Substitutions in a nanobody against the transcriptional regulator YhcF

The target was YhcF, a GntR-family DNA-binding regulator from Eubacteriales, possibly a single domain of it: MDFDNTVPIYLQVIRQIKSDLIQGNLQLGEKMLSTRELAIMYQINPNTASRIYKELELEGICFTKRGLGTYVTEDQNVLITIKEEMADTAITQFVESMKSIGFTKEDVVRLVEQHY

The starting nanobody was: QVQLVESGGGLAKPGGSLRLSCVATGTIYKILVMGWYRQAPGKDRELVAEINRFGNADYADSVKGRFTISRDDAKNAVYLQMSDLKSEDTAVYYCNIITRIPSSDFPDHDEYWGQGTRVTVSS

This is the structural model for those sequences.
């Protein structure tokens, strides 16, 4: 994975994990990599890998079963919520960008219709 | 600023029940996790129970099957129903919440603690 130097590495890995979940590359109830395995996979230090999993647990995306490892939630409502939150973030950033260069709401809607 | 107000503590006999309540007030964006911790005299503070925004709860082994955590997001409240109380449950119980802070670039959290409510279980 190629990292953007302007964004903290742990956030980029979190976004990739969420994308994998939404796309079905990571399944509900699946056992996730250990923190060591995650660190090796993304070439990050163990503290960063631990921070990633702590963040995902706070958001309710995964949980740790003591002695068994870290698992993706089995709750499909989590998938729906994460997809909606990622979409809201993208739309907010898009709208702010369009406003900053002077487009009106009507102009933005027309542009979106043209590109879908 | 967020403030947590606990209530419901007190004296109970072994085998008895208590219900702890905690209400969060102030400007709150999103509450990710709500929980109860306890600290007995001379001991470190330990997690008792926590519940995430999807209703999934986790409990310390010592309280499984006896305590039930729940949350009411409309009231920004968390509850701990304590049943089959034992002398080992004697402690000060602290409400804890973890909230998300709005951020354009990074997810940030704040953590807030209540002042505690005392639970005493004695024969």
């Amino acid at each position: 994975m190629d990292f953007d130097n302007t964004v903290p590495i742990y956030l980029q890995v979190i976004r990739q994990i969420k994308s994998d979940l939404i796309q079905g590359n990571l399944q509900l109830g699946e056992k996730m990599l250990s923190t060591r395995e995650l660190a090796i996979m993304y070439q990050i230090n163990p503290n960063t890998a631990s921070r990633i999993y702590k963040e995902l647990e706070l958001e309710g995306i995964c949980f740790t079963k003591r002695g068994l490892g870290t698992y993706v939630t089995e709750d499909q409502n989590v998938l729906i919520t994460i997809k909606e939150e990622m979409a809201d973030t993208a739309i907010t950033q898009f709208v702010e960008s369009m406003k900053s260069i002077g487009f009106t709401k009507e102009d933005v809607v027309r542009l979106v219709e043209q590109h879908y | 600023q967020v403030q947590l107000v606990e209530s419901g503590g007190g004296l109970a006999k072994p085998g008895g029940s208590l219900r702890l309540s905690c209400v969060a007030t102030g400007t709150i964006y999103k509450i990710l996790v709500m929980g109860w911790y306890r600290q007995a005299p001379g001991k470190d503070r330990e997690l008792v129970a926590e519940i995430n925004r999807f209703g999934n709860a986790d409990y310390a082994d010592s309280v499984k099957g006896r305590f039930t955590i729940s949350r009411d997001d409309a009231k920004n409240a968390v509850y701990l129903q304590m049943s089959d109380l034992k002398s080992e449950d004697t402690a000060v119980y602290y409400c804890n919440i973890i909230t998300r802070i709005p951020s354009s670039d990074f997810p940030d959290h704040d953590e807030y603690w209540g002042q505690g409510t005392r639970v005493t279980v004695s024969s």

Residues are numbered sequentially along each chain, without an antibody numbering scheme. Every structure and binding outcome here was predicted from modelled complexes, and none was measured.

The site combined hydrophobic patches with acidic side chains. Nanobody L32 and V33 in CDR1 and I98 in CDR3 gathered around the target's helical L58. In CDR2, F54 lay against target G60, V78 and T81, while R53 hydrogen-bonded to the backbone of target E59. Target E85 formed salt bridges with nanobody K30 and R53, and target E59 formed one with R100. Further along CDR3, F106 rested on target P8 and L11, P107 on target L11 and E55, and H109 on target L58, with a hydrogen bond to E55. This nanobody was the first working design, against which mutants were compared until one replaced it.

1. N52→S and F54→L in CDR2, with F106→I and P107→L in CDR3, gave a large predicted loss. No reliable pose emerged, so only the old contacts can be read. N52 had only grazed target G60, but the two phenylalanines and the proline had covered two separate patches. Their aliphatic replacements stayed hydrophobic, which suggests that shape mattered too, although no single substitution can be blamed.

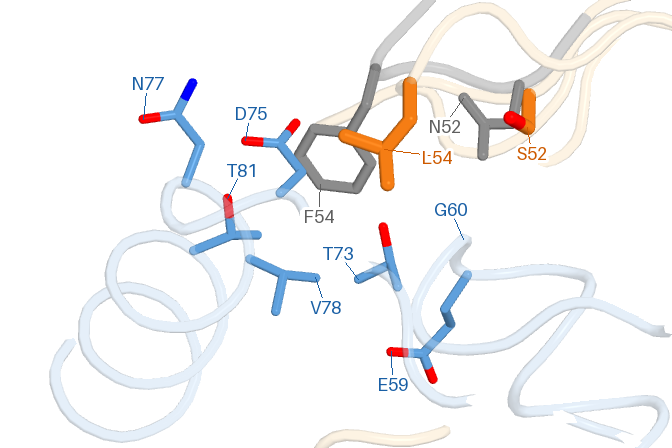
F54→L and N52→S near target G60, V78 and T81, with old side chains in gray, new ones in orange and target residues in blue. In every panel, a dashed line is a polar contact in that particular model; the description keeps to bonds found in a majority of the models.

2. With N56→R in CDR2, the modelled interaction got stronger. The asparagine had made no consistent contact, whereas the arginine lay against F63 on a target strand. Arginine's long chain and flat, charged tip suit an aromatic face, which plausibly explains the gain. This mutant became the working design.

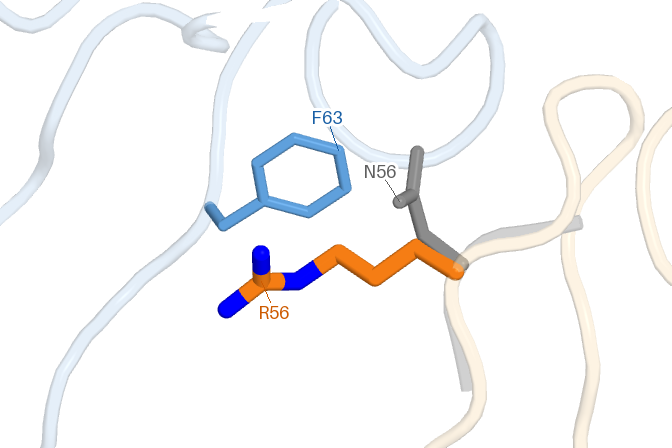
N56→R beside target F63.

3. S104→G in CDR3 left predicted affinity about level. A backbone hydrogen bond from this position to target Q93 disappeared, as did a contact that nanobody F106 made with target Y10 in the working design. Neither seems to have contributed much. The serine was kept.

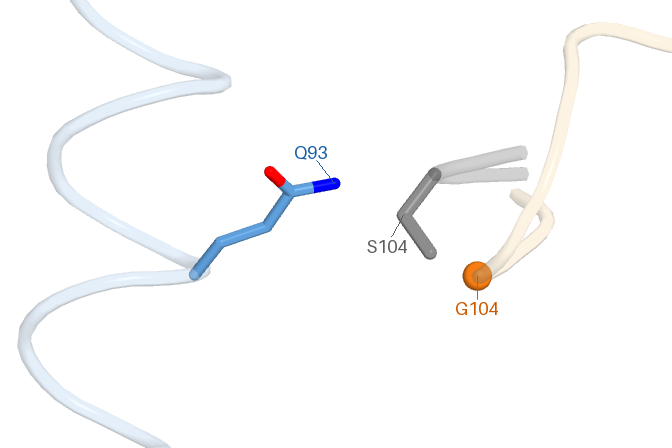
S104→G beside target Q93.

4. The CDR3 substitutions S104→L, D105→L, F106→Y and H109→Y were together favored by the calculation. Y109 kept the histidine's contact with target L58, added packing on E55 and hydrogen-bonded to E59, as suits a larger ring with a polar tip. Y106 sat on target P8 and L11, where F106 had been on Y10, and nanobody R53 gained a salt bridge to target E59. The leucines made only glancing contacts: L104 with target Q93 and E96, giving up the backbone hydrogen bond, and L105 with target R15. Credit could not be divided among the four, and all entered the working design.

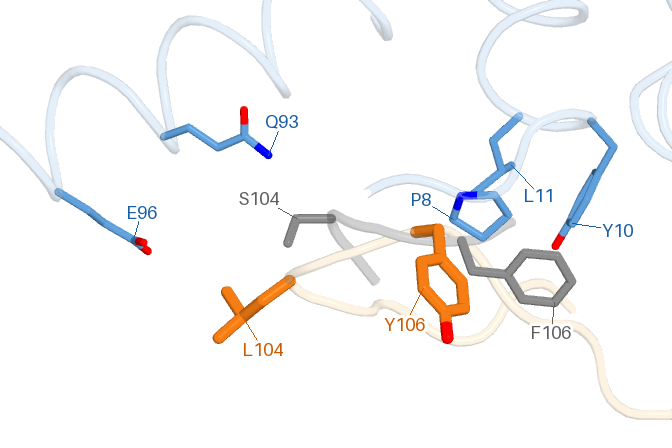
F106→Y and S104→L with target P8, Y10, L11, Q93 and E96.

5. Predicted affinity fell sharply with R53→K and R56→F in CDR2 and P107→Y in CDR3. The complex could not be modelled with confidence. R53 had engaged both target E59 and E85, and lysine keeps the charge but offers fewer hydrogen-bonding groups. R56 had lain on target F63, and the compact P107 on target L11. Any of the three changes could have been costly.

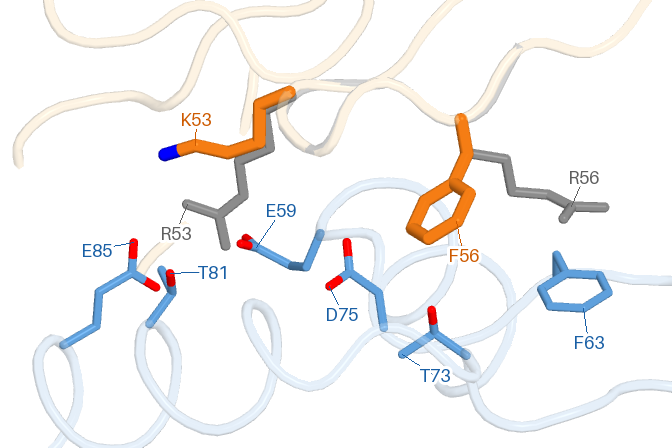
R53→K and R56→F, overlaid on the working design's pose, near target E59, F63 and E85.

6. F54→L in CDR2, combined with R100→F and Y106→L in CDR3, was strongly disfavored by the calculation, and no dependable pose was found. R100 had bridged target E59 and E85, which an uncharged phenylalanine cannot do. The rings covering the target's G60/V78/T81 and P8/L11 patches were removed at the same time.

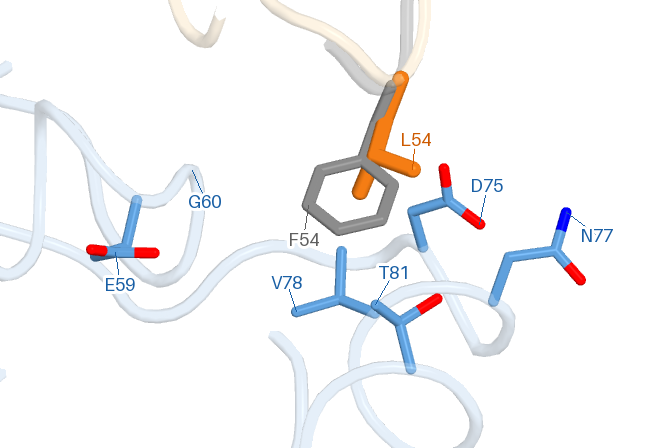
F54→L, overlaid on the working design's pose, near target G60, V78 and T81.

7. R53→L in CDR2 and R100→Y, L105→E and Y106→N in CDR3 made the modelled interaction much weaker, leaving the pose uncertain. Both arginines that paired with target E59 and E85 were gone, probably leaving those acids poorly compensated. A small polar asparagine also replaced the ring on target P8 and L11, while L105 had had only a marginal contact with target R15 to lose.

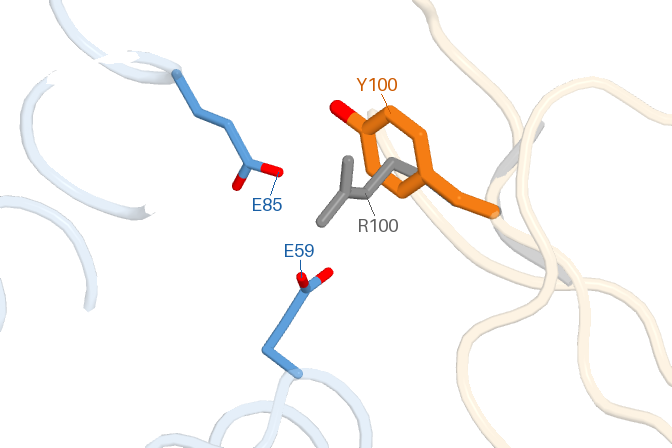
R100→Y, overlaid on the working design's pose, with target E59 and E85.

8. A large predicted loss followed F54→L in CDR2 with L105→W, P107→I and Y109→K in CDR3. There was no trustworthy pose to inspect. Lysine might seem suited to target E55 and E59, but Y109 had also covered target L58 with its ring. With the packing of F54 and P107 altered too, and a bulky tryptophan added, the cause remained unresolved.

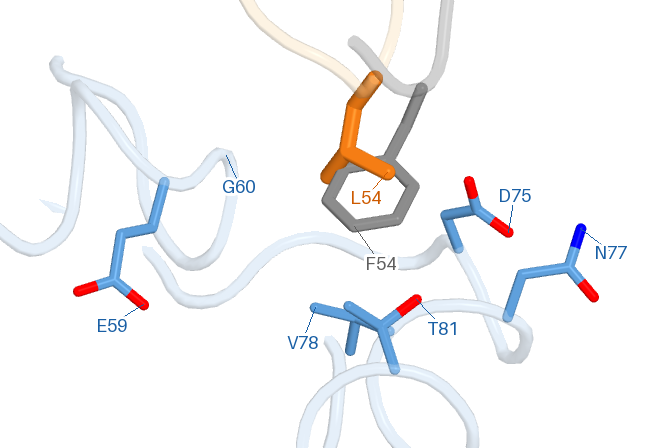
F54→L near target E59, G60, V78 and T81.

9. S103→N in CDR3 made no appreciable difference to predicted affinity. Neither small polar side chain held a steady contact with the target, so the interface presumably had little to distinguish them by. The substitution was not carried forward.

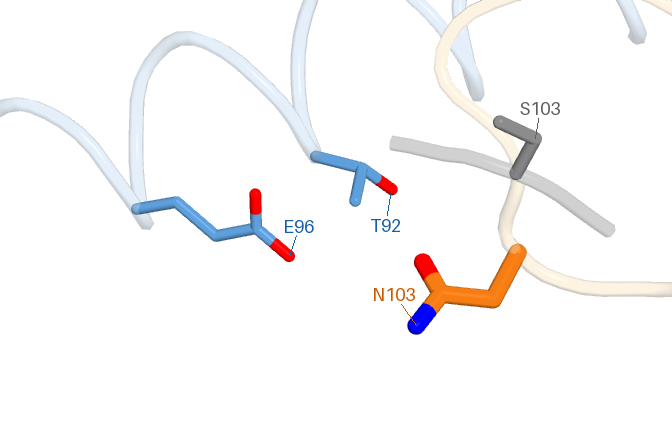
S103→N near target T92 and E96.

10. With F54→H in CDR2 and L104→R and L105→Y in CDR3, predicted affinity dropped steeply and no convincing pose remained. The leucines had only brushed the target, whereas F54 had been seated on target G60, V78 and T81. A more polar ring there is a reasonable suspect, though the two bulkier CDR3 residues may also have interfered.

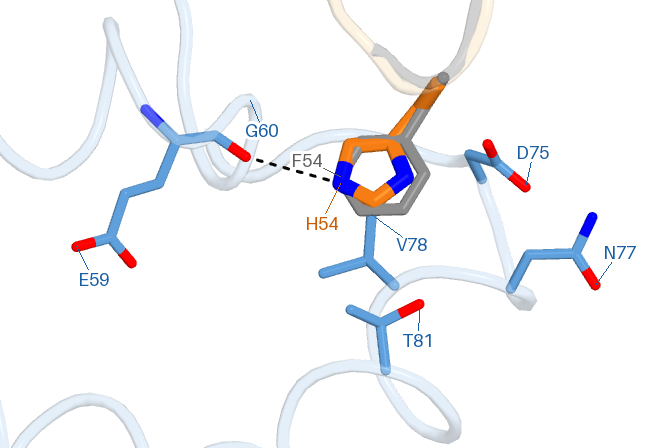
F54→H near target G60, V78 and T81.

11. Y106→H alone, in CDR3, produced a large predicted loss. The tyrosine had rested on target P8 and L11, and with histidine the complex had no well-defined pose. This single substitution showed how sensitive the position was. Histidine's smaller, more polar ring is probably a poor cover for two nonpolar side chains.

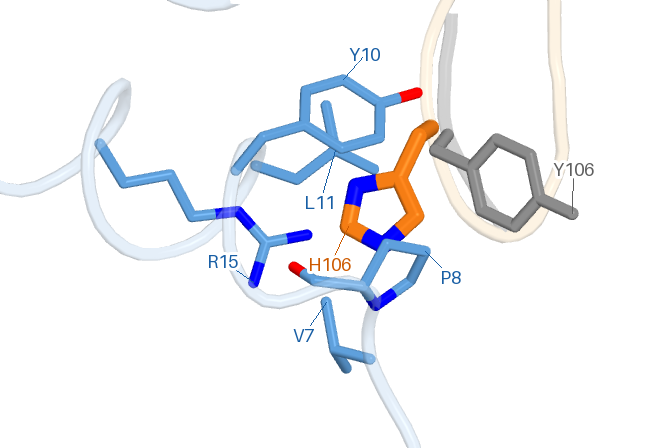
Y106→H, overlaid on the working design's pose, near target P8, Y10 and L11.

12. Y106→F left the modelled interaction essentially unchanged. Phenylalanine lay on target P8 and L11 just as tyrosine had. Read alongside mutant 11, this suggests that the six-membered ring mattered and the hydroxyl was dispensable. The working design kept Y106.

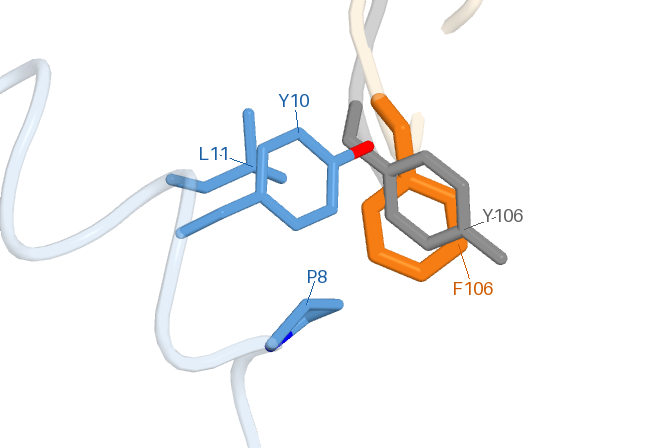
Y106→F with target P8, Y10 and L11.

13. The calculation strongly disfavored R56→F in CDR2. The new ring still met target F63, but nanobody R53 lost its hydrogen bond to the backbone of target E59, and R100 lost its salt bridge to target E85. Touching F63 was evidently not enough. Arginine's charge or reach may have helped hold the nanobody in a position that supported those other contacts.

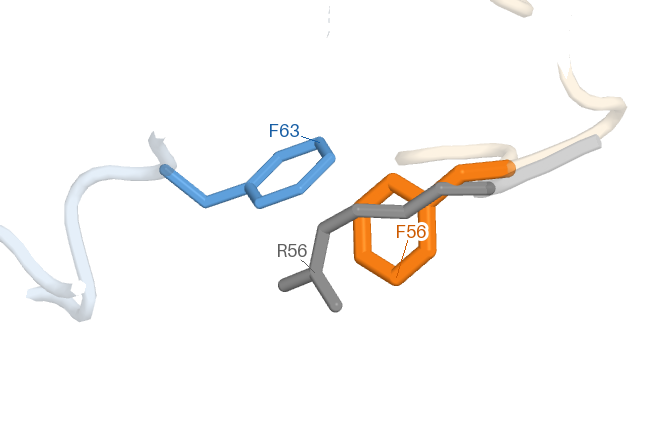
R56→F beside target F63.

14. R56→N in CDR2, with T99→I, Y106→F and Y109→T in CDR3, greatly weakened the modelled interaction. N56 touched target F63, F106 stayed on target P8 and L11, and position 99 remained without steady contact. The short T109 only skimmed target L58, losing tyrosine's contacts with E55 and E59. Nanobody R53 lost its salt bridge to target E59, and R100 traded target E85 for E55. Since Y106→F had been neutral alone, positions 56 and 109 were the likeliest causes.

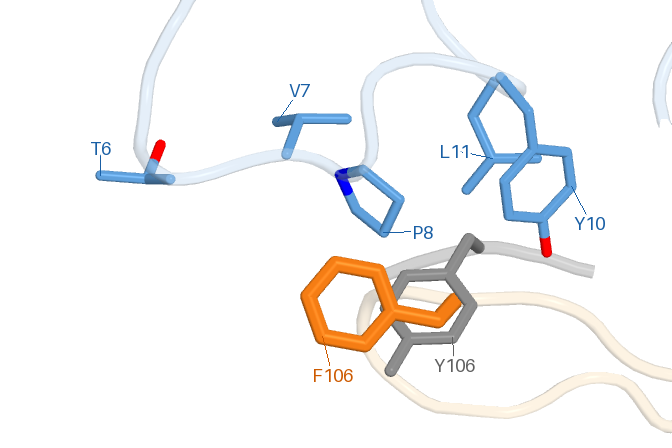
Y106→F near target V7, P8, Y10 and L11.

15. Predicted affinity held about steady with K30→L in CDR1. The lysine's salt bridge to target E85 vanished, and the leucine found no lasting partner. Nanobody R53 and R100 already paired with that glutamate, so a third positive charge may have been redundant. K30 was retained.

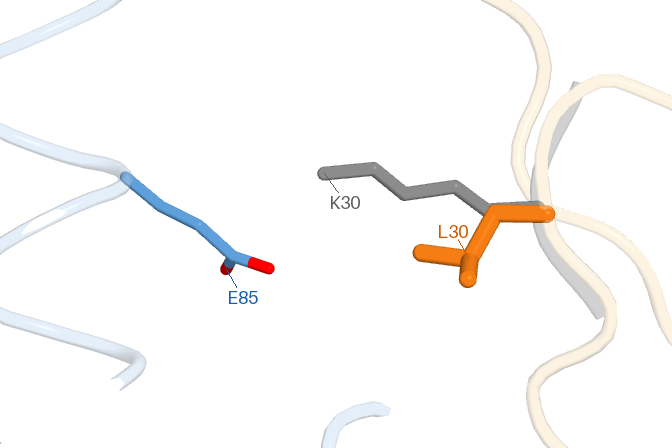
K30→L beside target E85.

16. A57→T in CDR2, with I101→T and D108→E in CDR3, brought a predicted gain. None of these positions steadily touched the target before or after, so direct contacts do not explain it. Elsewhere, nanobody R100 added packing against target E59, L104 settled on target T89, and the L105 backbone hydrogen-bonded to target R15, while K30 lost its salt bridge to target E85. A shift in the loops is a possible cause. All three substitutions joined the working design.

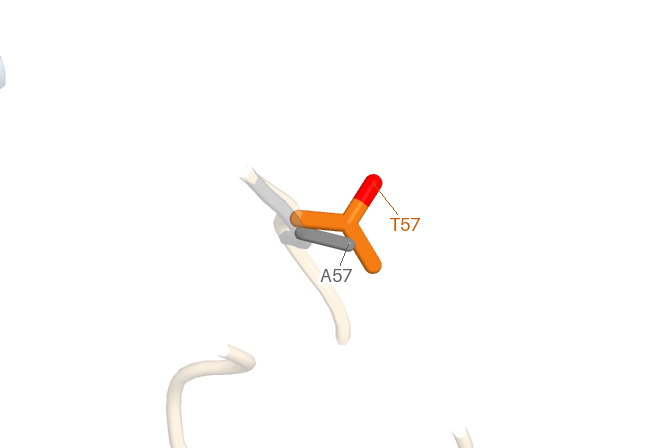
A57→T, with no target residue near enough to be drawn.

17. L32→G in CDR1, with I98→R and L105→D in CDR3, sent predicted affinity far down, and no credible pose was obtained. L32 and I98 had both enclosed target L58; glycine removed one side chain, and arginine put a charge in place of the other. L105 had by now been lying on target T89 and Q93, with its backbone bonded to target R15. All three changes removed hydrophobic packing, a plausible shared reason for the loss.

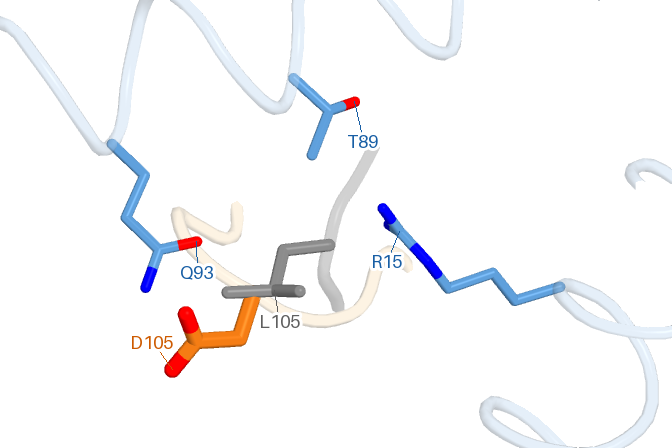
L105→D with target R15, T89 and Q93.

18. V33→P in CDR1, F54→I in CDR2, and R100→A and Y106→H in CDR3 gave a large predicted loss, with no secure pose. Y106→H had been enough for such a result in mutant 11. The others disturbed packing on target L58 and the G60/V78/T81 patch and removed salt bridges to target E59 and E85, but their separate costs could not be read.

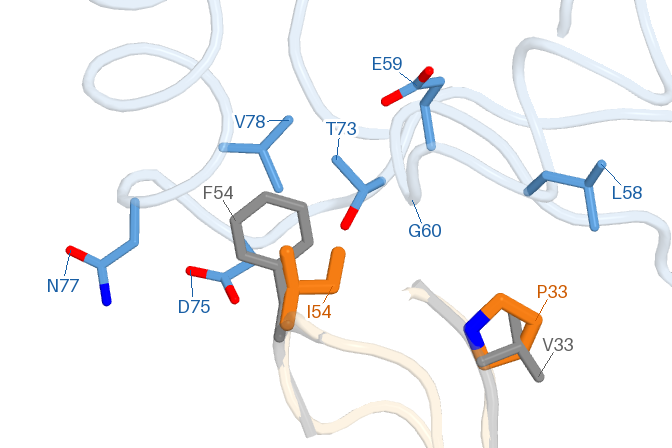
F54→I and V33→P, overlaid on the working design's pose, near target L58, G60 and V78.

The best design overall was mutant 16, which carried N56→R, A57→T, I101→T, S104→L, D105→L, F106→Y, D108→E and H109→Y. Its interface was modelled with confidence, and its predicted affinity was far above that of the starting nanobody.

Its sequence was: QVQLVESGGGLAKPGGSLRLSCVATGTIYKILVMGWYRQAPGKDRELVAEINRFGRTDYADSVKGRFTISRDDAKNAVYLQMSDLKSEDTAVYYCNIITRTPSLLYPEYDEYWGQGTRVTVSS

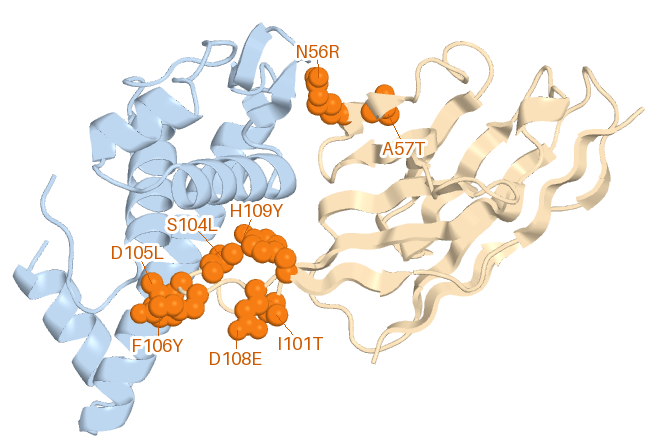
The whole final complex, with the target in pale blue, the nanobody in pale orange and side chains that differ from the start as orange spheres.

For this target, the predictions favor hydrophobic cover on several patches, with arginines serving the acidic residues. The clearest evidence came from single substitutions. Nanobody position 56, against target F63, favored arginine over asparagine or phenylalanine. Position 106, on target P8 and L11, accepted tyrosine or phenylalanine but not histidine. K30, S103 and S104 each tolerated the one single substitution tried.

The remaining preferences rest on contacts and grouped substitutions, so they are less certain. The predictions favor nonpolar L32, V33 and I98 around target L58, with Y109 both covering it and hydrogen-bonding to target E59. They also favor F54 on target G60, V78 and T81, P107 on target L11, leucines at 104 and 105 near target T89, and R53 and R100 paired with target E59 and E85. The changes to avoid are those that went with large predicted losses: replacing the arginines at 53, 56 or 100, swapping the rings at 54, 106 or 109 for smaller or more polar side chains, and opening a gap or placing a charge beside target L58.